The target was a 4Fe-4S dicluster domain-containing protein from a Chloroflexota bacterium. The site was a surface of loops and strands in its N-terminal half, with hydrophobic side chains bordered by acidic ones.

Target sequence: MLNSAEHAMAFFINDKCVGCTACETVCPVTAINGVKKEFYFIDPKICIDCGACGRACPYDAIFDTYGNTAEKVRRTEWARPVVQEEICSGCRYCVDICPFECLSMIDEDKPWISVASLTNPKTCVSCYLCEAACDKGAIVLRPPDNVAPPVAARFAKR

Starting minibinder, 63 residues: QALQELERAYEQDVKMLTETYQRMLKRAGKKSKKSRQLILDNFKENMEYTRERFEEAVRALQQ

Predicted starting complex, target first:
């Protein structure tokens, strides 16, 4: 059970920022702007609270929605979409919404319907947009070690 | 009690934002009017956002 109601902040970049641009490059919604080599800011009205910037920041300069310093996480440990092909309808919403082209349709059209697949996992920033866009519940982000499914992540209202 | 916890969290958020932006303004000094203005604009945006979210949470308790 997530208790996000205690704090009302979006992710934000604090005074440890040195303007290195790592957070800007991983933001899936282009919410991060600033001055290179000085500082960057997150626009709270655009931010979707996906946490990618905090996982990427090498200077511990980002506070999460609880006001705690977000910890850098190795990119290989970030959760990745897992597509349940038996549920997938082939609608392409997840492919279309992904800003980093991590997913593509696997063409098995004769006589099968195409299904989504994580064909480029290296560009994934673990933002959960594809999971949110899937009307069928066919996509779930999972950490690399087979841990119990998350009870709630960012978009807990499903 | 839930309202008191929301108010405490809001006060902590405001304090943290204010102190963070004061340090950023001090660090920027007078090097660039653009940099100081960006810091102030972002401070205002975050304060407004935090207030709006707090008010939403209070309304949710009243339902």
């Amino acid at each position: 059970m997530l208790n996000s109601a205690e704090h009302a902040m979006a992710f934000f970049i604090n005074d440890k920022c040195v303007g290195c641009t790592a957070c800007e490059t991983v933001c899936p919604v282009t919410a991060i702007n600033g001055v290179k080599k000085e500082f960057y800011f997150i626009d709270p009205k655009i931010c979707i609270d996906c946490g990618a910037c905090g996982r990427a920041c090498p200077y511990d300069a980002i506070f999460d929605t609880y006001g705690n310093t977000a910890e850098k996480v190795r990119r290989t440990e970030w959760a990745r979409p897992v597509v349940q092909e038996e549920i997938c309808s082939g609608c392409r919403y997840c492919v279309d919404i992904c800003p980093f082209e991590c997913l593509s349709m696997i063409d098995e059209d004769k006589p099968w319907i195409s299904v989504a697949s994580l064909t480029n996992p290296k560009t994934c920033v673990s933002c959960y947009l594809c999971e949110a866009a899937c009307d069928k519940g066919a996509i779930v982000l999972r950490p690399p070690d087979n841990v119990a499914p998350p009870v709630a992540a960012r978009f807990a209202k499903r | 009690q839930a309202l008191q916890e929301l108010e405490r969290a809001y006060e902590q958020d405001v304090k943290m934002l204010t102190e963070t932006y004061q340090r950023m303004l001090k660090r920027a000094g007078k090097k660039s009017k653009k940099s100081r203005q960006l810091i102030l604009d972002n401070f205002k945006e975050n304060m407004e956002y935090t207030r709006e979210r707090f008010e939403e949470a209070v309304r949710a308790l009243q339902q």

The binder used two helices joined by a loop. Helix 1 ran along target H7, M9, F12 and D15, and helix 2 came back across target E38, F39, F41 and P44. All structures and binding effects here came from a prediction model, not from lab experiments. Each mutant was compared with the parent sequence, meaning the best design up to that point.

## Mutant 1: E5Q/M16N

If tested, E5Q/M16N was expected to come out behind the parent sequence. In helix 1, M16 had nestled against target M9, F12, F63 and G67, whereas the shorter, polar asparagine only grazed G67. E5Q removed a negative charge near target E6. Lost hydrophobic packing seemed the likelier cost, though the edits were not separated.

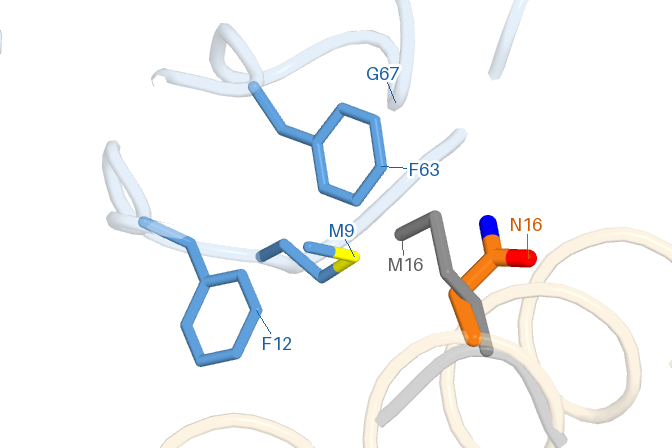
M16N beside target M9, F12, F63 and G67, with the old side chain in gray, the new one in orange and target residues in blue. Each close-up shows one of several predicted models, with close polar atoms joined by dashes; only those that persist from model to model count as bonds in the text.

## Mutant 2: L6M

L6M was predicted to render the binder about as potent as the parent sequence. This helix 1 leucine had only brushed target A5 and E6, and methionine found no lasting contact, so there was apparently little to lose.

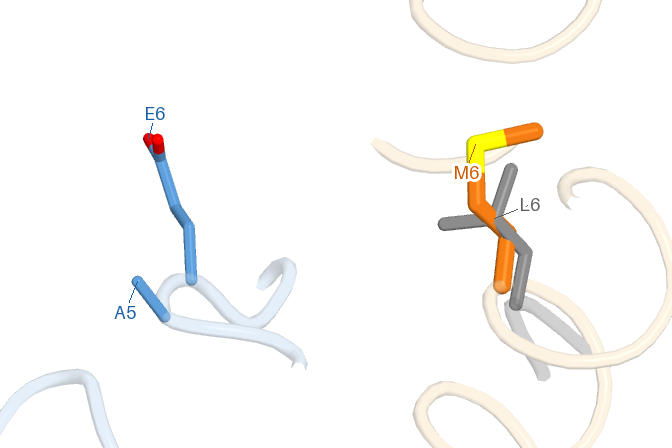
L6M with target A5 and E6.

## Mutant 3: R51K

The R51K mutant's affinity was estimated to be close to that of the parent sequence. Neither side chain engaged the target from this helix 2 position, and the swap preserved the positive charge.

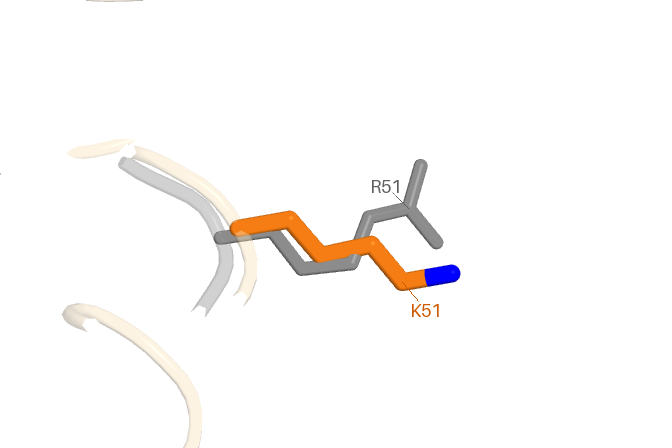
R51K, with no target residue near enough to be drawn.

## Mutant 4: M16Q/T50I/R53Q

M16Q/T50I/R53Q was modelled as leaving the binder less able to bind than the parent sequence. Q16 kept target F12 and F63 and hydrogen-bonded to the backbone of target G67, but let go of M9. On helix 2, I50 picked up target M9, while Q53 nearly lost target A8. A polar amide in a greasy patch may have been the problem, but any of the three edits could have contributed.

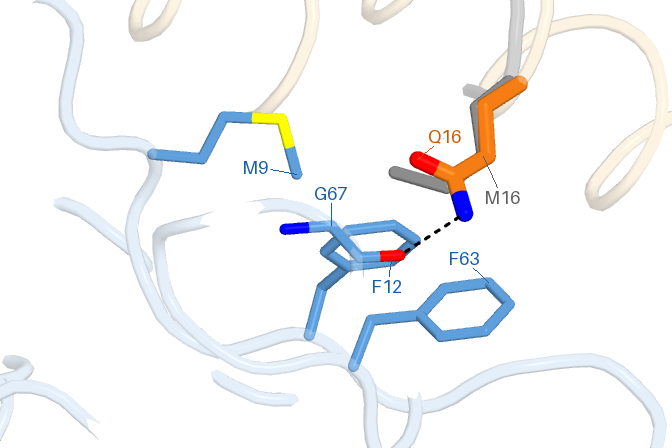
M16Q among target M9, F12, F63 and G67.

## Mutant 5: M24F

In a test, M24F was expected to finish level with the parent sequence. The ring kept this helix 1 position's contacts with target D15, F39 and F41 and added N14. There seemed to be room for a larger hydrophobic group, but no reward for it.

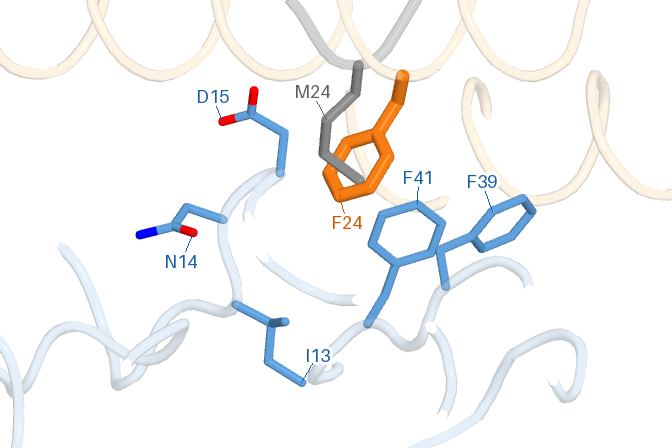
M24F with target N14, D15, F39 and F41.

## Mutant 6: K31Y

K31Y was predicted to make the binder more potent than the parent sequence. Lysine in the connecting loop had made no stable contact, while tyrosine lay against target E38 and F39. Nearby, binder S32 gained a hydrogen bond to target E38, and binder K34 and L38 reached target V35 and G34, although binder R27 lost its bond to the E38 backbone. The ring probably helped seat this end of the binder. K31Y was carried forward.

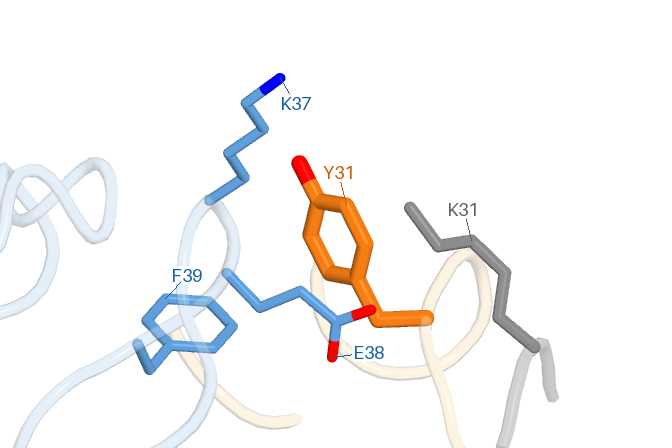
K31Y next to target K37, E38 and F39.

## Mutant 7: A28W

The A28W mutant's affinity was estimated to be lower than that of the new parent sequence. Alanine, late in helix 1, had just reached target F39, and tryptophan found no steady partner. Despite some gains elsewhere, binder M16 lost target F12, and binder M24 lost target N14 and F41, suggesting that the bulky ring shifted the helix.

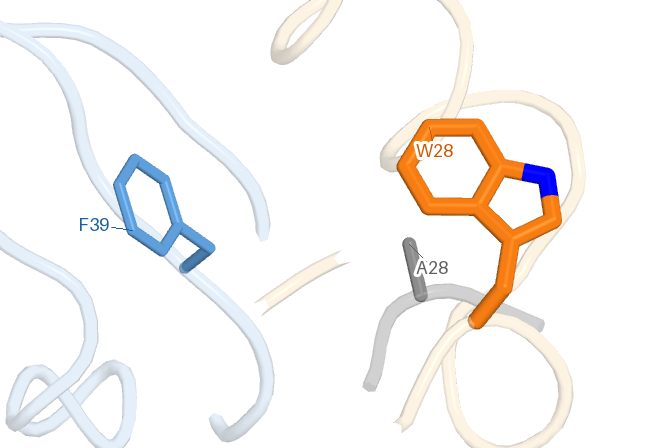
A28W near target F39.

## Mutant 8: E5Q/M16N

E5Q/M16N, now on the K31Y background, was computed to leave the binder about as able to bind as the parent sequence. N16 retained only target F63 from methionine's patch, and Q5 skimmed target E6. The same pair had hurt in mutant 1. Perhaps the loop contacts cushioned the loss, but the contacts alone did not explain the difference.

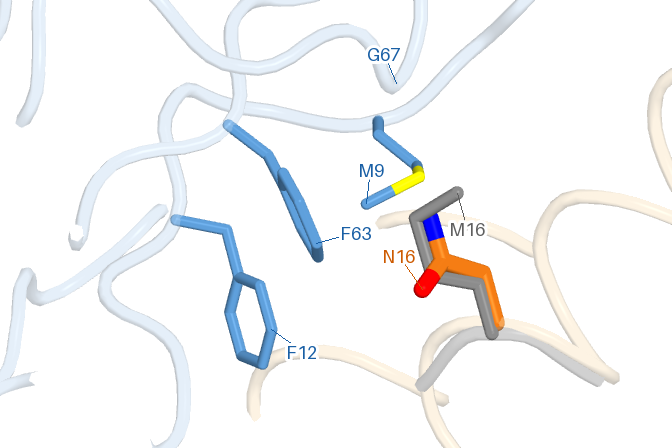
M16N with target M9, F12, F63 and G67.

## Mutant 9: T50F

If tested, T50F was expected to trail the parent sequence. Phenylalanine on helix 2 pressed against target A8 and M9, which threonine had hardly reached, but binder L17 lost its hold on M9. The ring may have displaced packing more useful than its own.

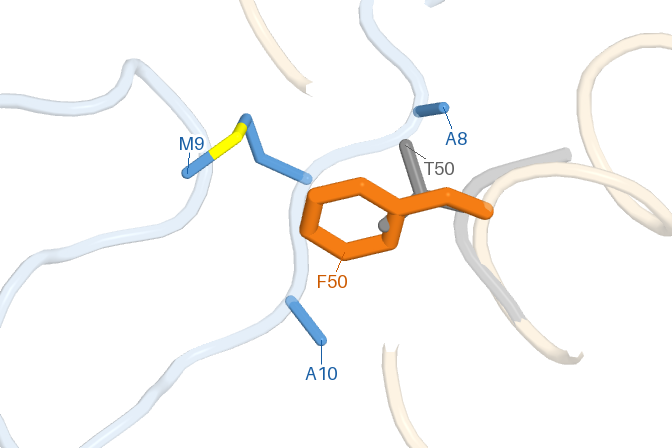
T50F beside target A8, M9 and A10.

## Mutant 10: E45R

E45R was predicted to leave potency about equal to that of the parent sequence. On helix 2, it replaced a like-charge pairing with target D43 by a salt bridge and kept contact with target P44. That looked attractive on paper, but water may have screened these charges enough that their sign mattered little.

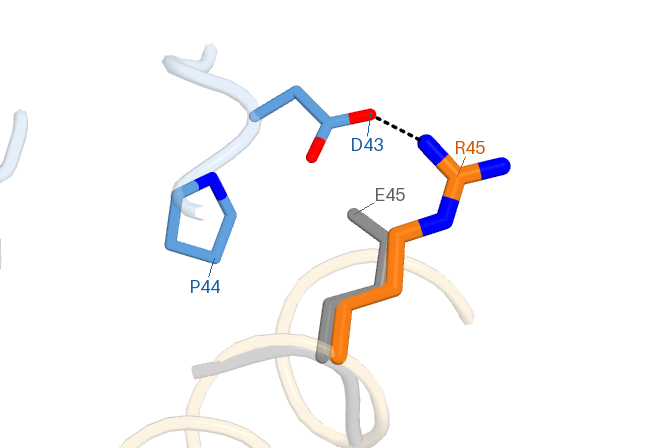
E45R with target D43 and P44.

## Mutant 11: E5Q/L6A/A9E

The estimated affinity of E5Q/L6A/A9E was near that of the parent sequence. Q5 and A6 had no persistent contacts, and E9 kept target H7 while losing target E6. Together with mutant 2, this suggested that the start of helix 1 was fairly tolerant.

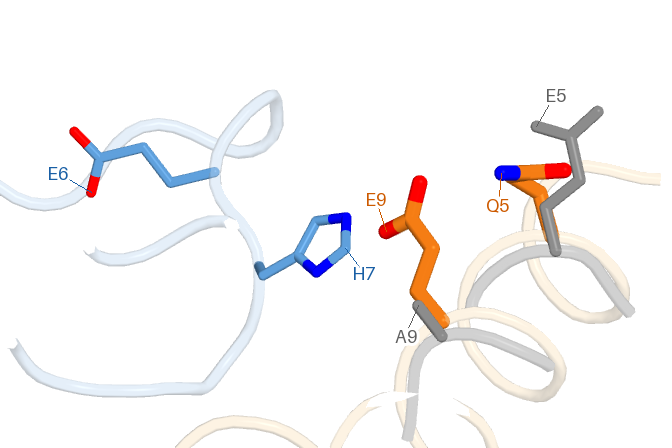
A9E and E5Q near target E6 and H7.

## Mutant 12: M24R/L38V/E45F

M24R/L38V/E45F was modelled as leaving the binder far less able to bind than the parent sequence. The complex could not be placed reliably, so there were no new contacts to read. Binder M24 and L38 had both leaned on target F41, one from each helix. Charging one and shortening the other could have undone that packing, though E45F could not be ruled out.

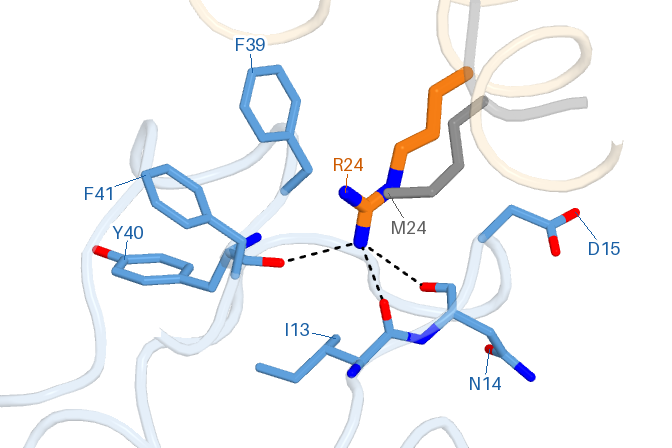
M24R with target N14, D15, F39 and F41.

## Mutant 13: N42V

Put to a test, N42V was expected to fall behind the parent sequence. This helix 2 asparagine had both rested on target F41 and hydrogen-bonded to the backbone of target I42. Valine kept the packing but had no polar group for the bond, which was the likely cost. Binder L38 also lost target G34.

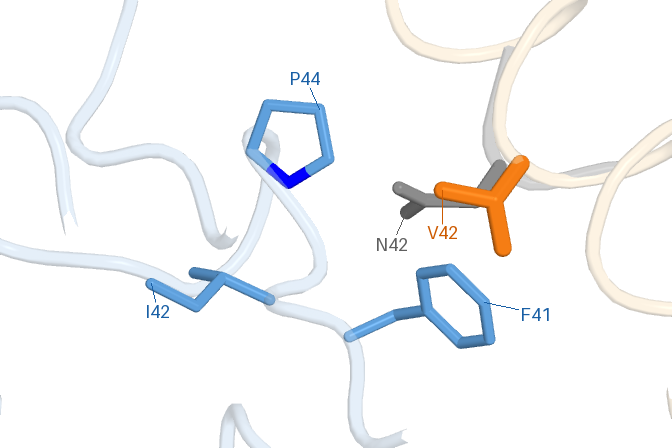
N42V beside target F41, I42 and P44.

## Mutant 14: M16L/S35T

M16L/S35T was predicted to yield a more potent binder than the parent sequence. Leucine covered the same target M9, F12, F63 and G67 patch with a less flexible side chain. On helix 2, threonine preserved serine's hydrogen bond to target E38 and, with its extra methyl, added packing against target E38 and F41. Either edit could have supplied the gain, and both were carried forward.

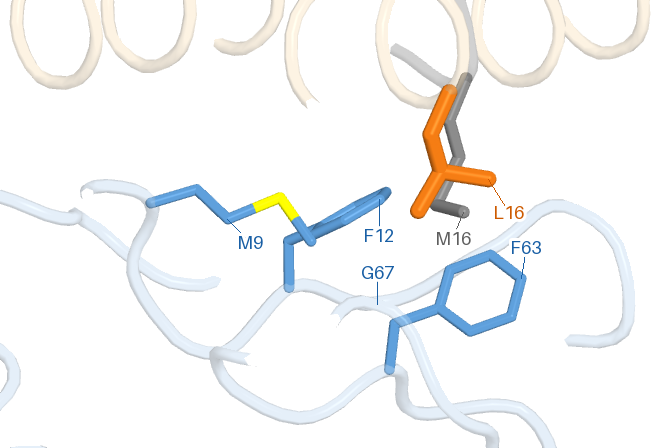
M16L among target M9, F12, F63 and G67.

## Mutant 15: Q12E/K44L/R53K

The Q12E/K44L/R53K mutant's affinity was estimated to be higher than that of the parent sequence. In helix 1, Q12 had scarcely met target H7, whereas E12 sat against it and formed a hydrogen bond, a natural pairing of carboxylate and histidine. On helix 2, position 44 stayed off the interface and K53 kept arginine's contact with target A8. Q12E offered the clearest explanation but was never isolated. All three edits joined the parent sequence.

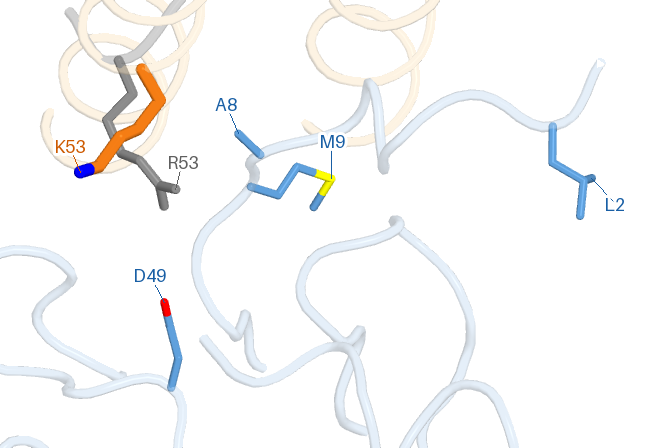
R53K with target L2, A8, M9 and D49.

## Mutant 16: A9T/L16Y/Y49L

A9T/L16Y/Y49L was computed to leave the binder less capable of binding than the parent sequence. Y16 gained a hydrogen bond to target N14, but T9 lost target E6, and L49 on helix 2 kept only target P44, where tyrosine had also spanned M9 and A10. Binder E12 came away from target H7 too. These losses plausibly outweighed the new bond, with no single edit clearly to blame.

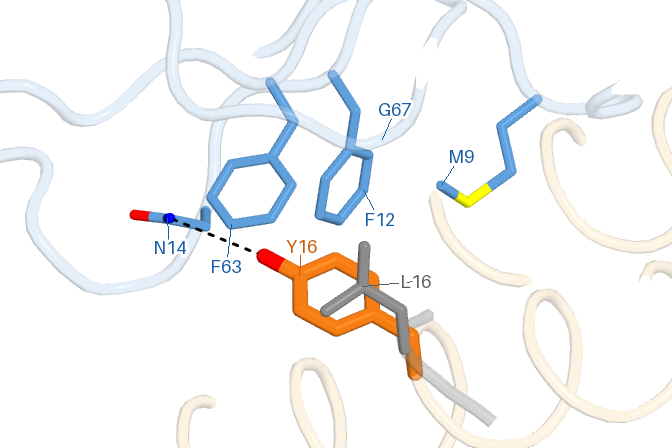
L16Y with target M9, F12, N14, F63 and G67.

## Mutant 17: K26R/L38M

If tested, K26R/L38M was expected to tie with the parent sequence. Position 26 in helix 1 remained without a steady partner. On helix 2, M38 kept target F41 and extended to target N33 and G34, but the longer reach brought no evident benefit, and neither edit was kept.

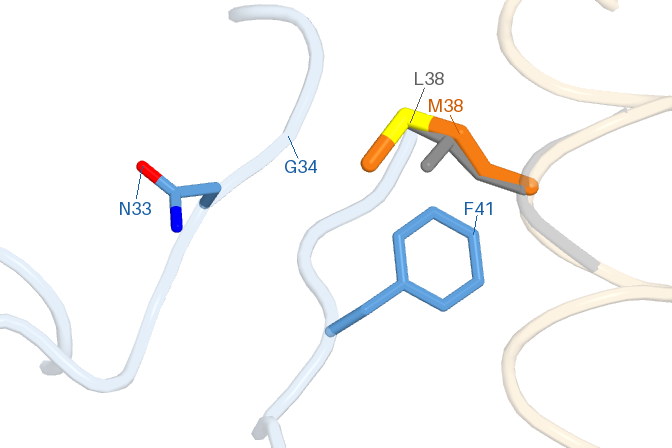
L38M near target N33, G34 and F41.

## The best design and what the target wanted

The best design was mutant 15, which carried Q12E/M16L/K31Y/S35T/K44L/R53K and was predicted to bind far better than the start.

Final sequence: QALQELERAYEEDVKLLTETYQRMLKRAGKYSKKTRQLILDNFLENMEYTREKFEEAVRALQQ

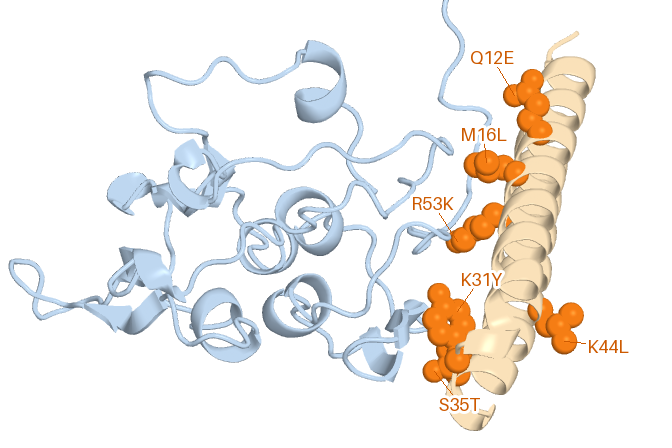
The final complex, with the target in pale blue, the binder in pale orange and side chains that differ from the start as orange spheres.

The predictions favored a hydrophobic center, with binder L16, L17, T20 and M24 covering the patch around target M9, F12 and F63, binder L38 and I39 on target F41, and binder Y49 spanning target M9, A10 and P44. Position 16 did best as leucine or methionine. Mutants with asparagine, glutamine or tyrosine there were level at best, though each carried other edits. Position 24 accepted methionine or phenylalanine, and position 38 leucine or methionine.

Around that center, the predictions favored a loop tyrosine at 31 against target E38, the only gain traced to a single edit. They also favored well-placed hydrogen bonds: asparagine at 42 for the target I42 backbone, a hydroxyl at 35 for target E38, and acidic residues at 12 and 13 for target H7.

They argued against large aromatics at 28 or 50, against removing the amide at 42, and most strongly against the M24R/L38V/E45F combination. Extra contacts or a new salt bridge did not by themselves raise predicted affinity. The mutants that advanced added contacts around the edge while keeping the center hydrophobic and largely in place.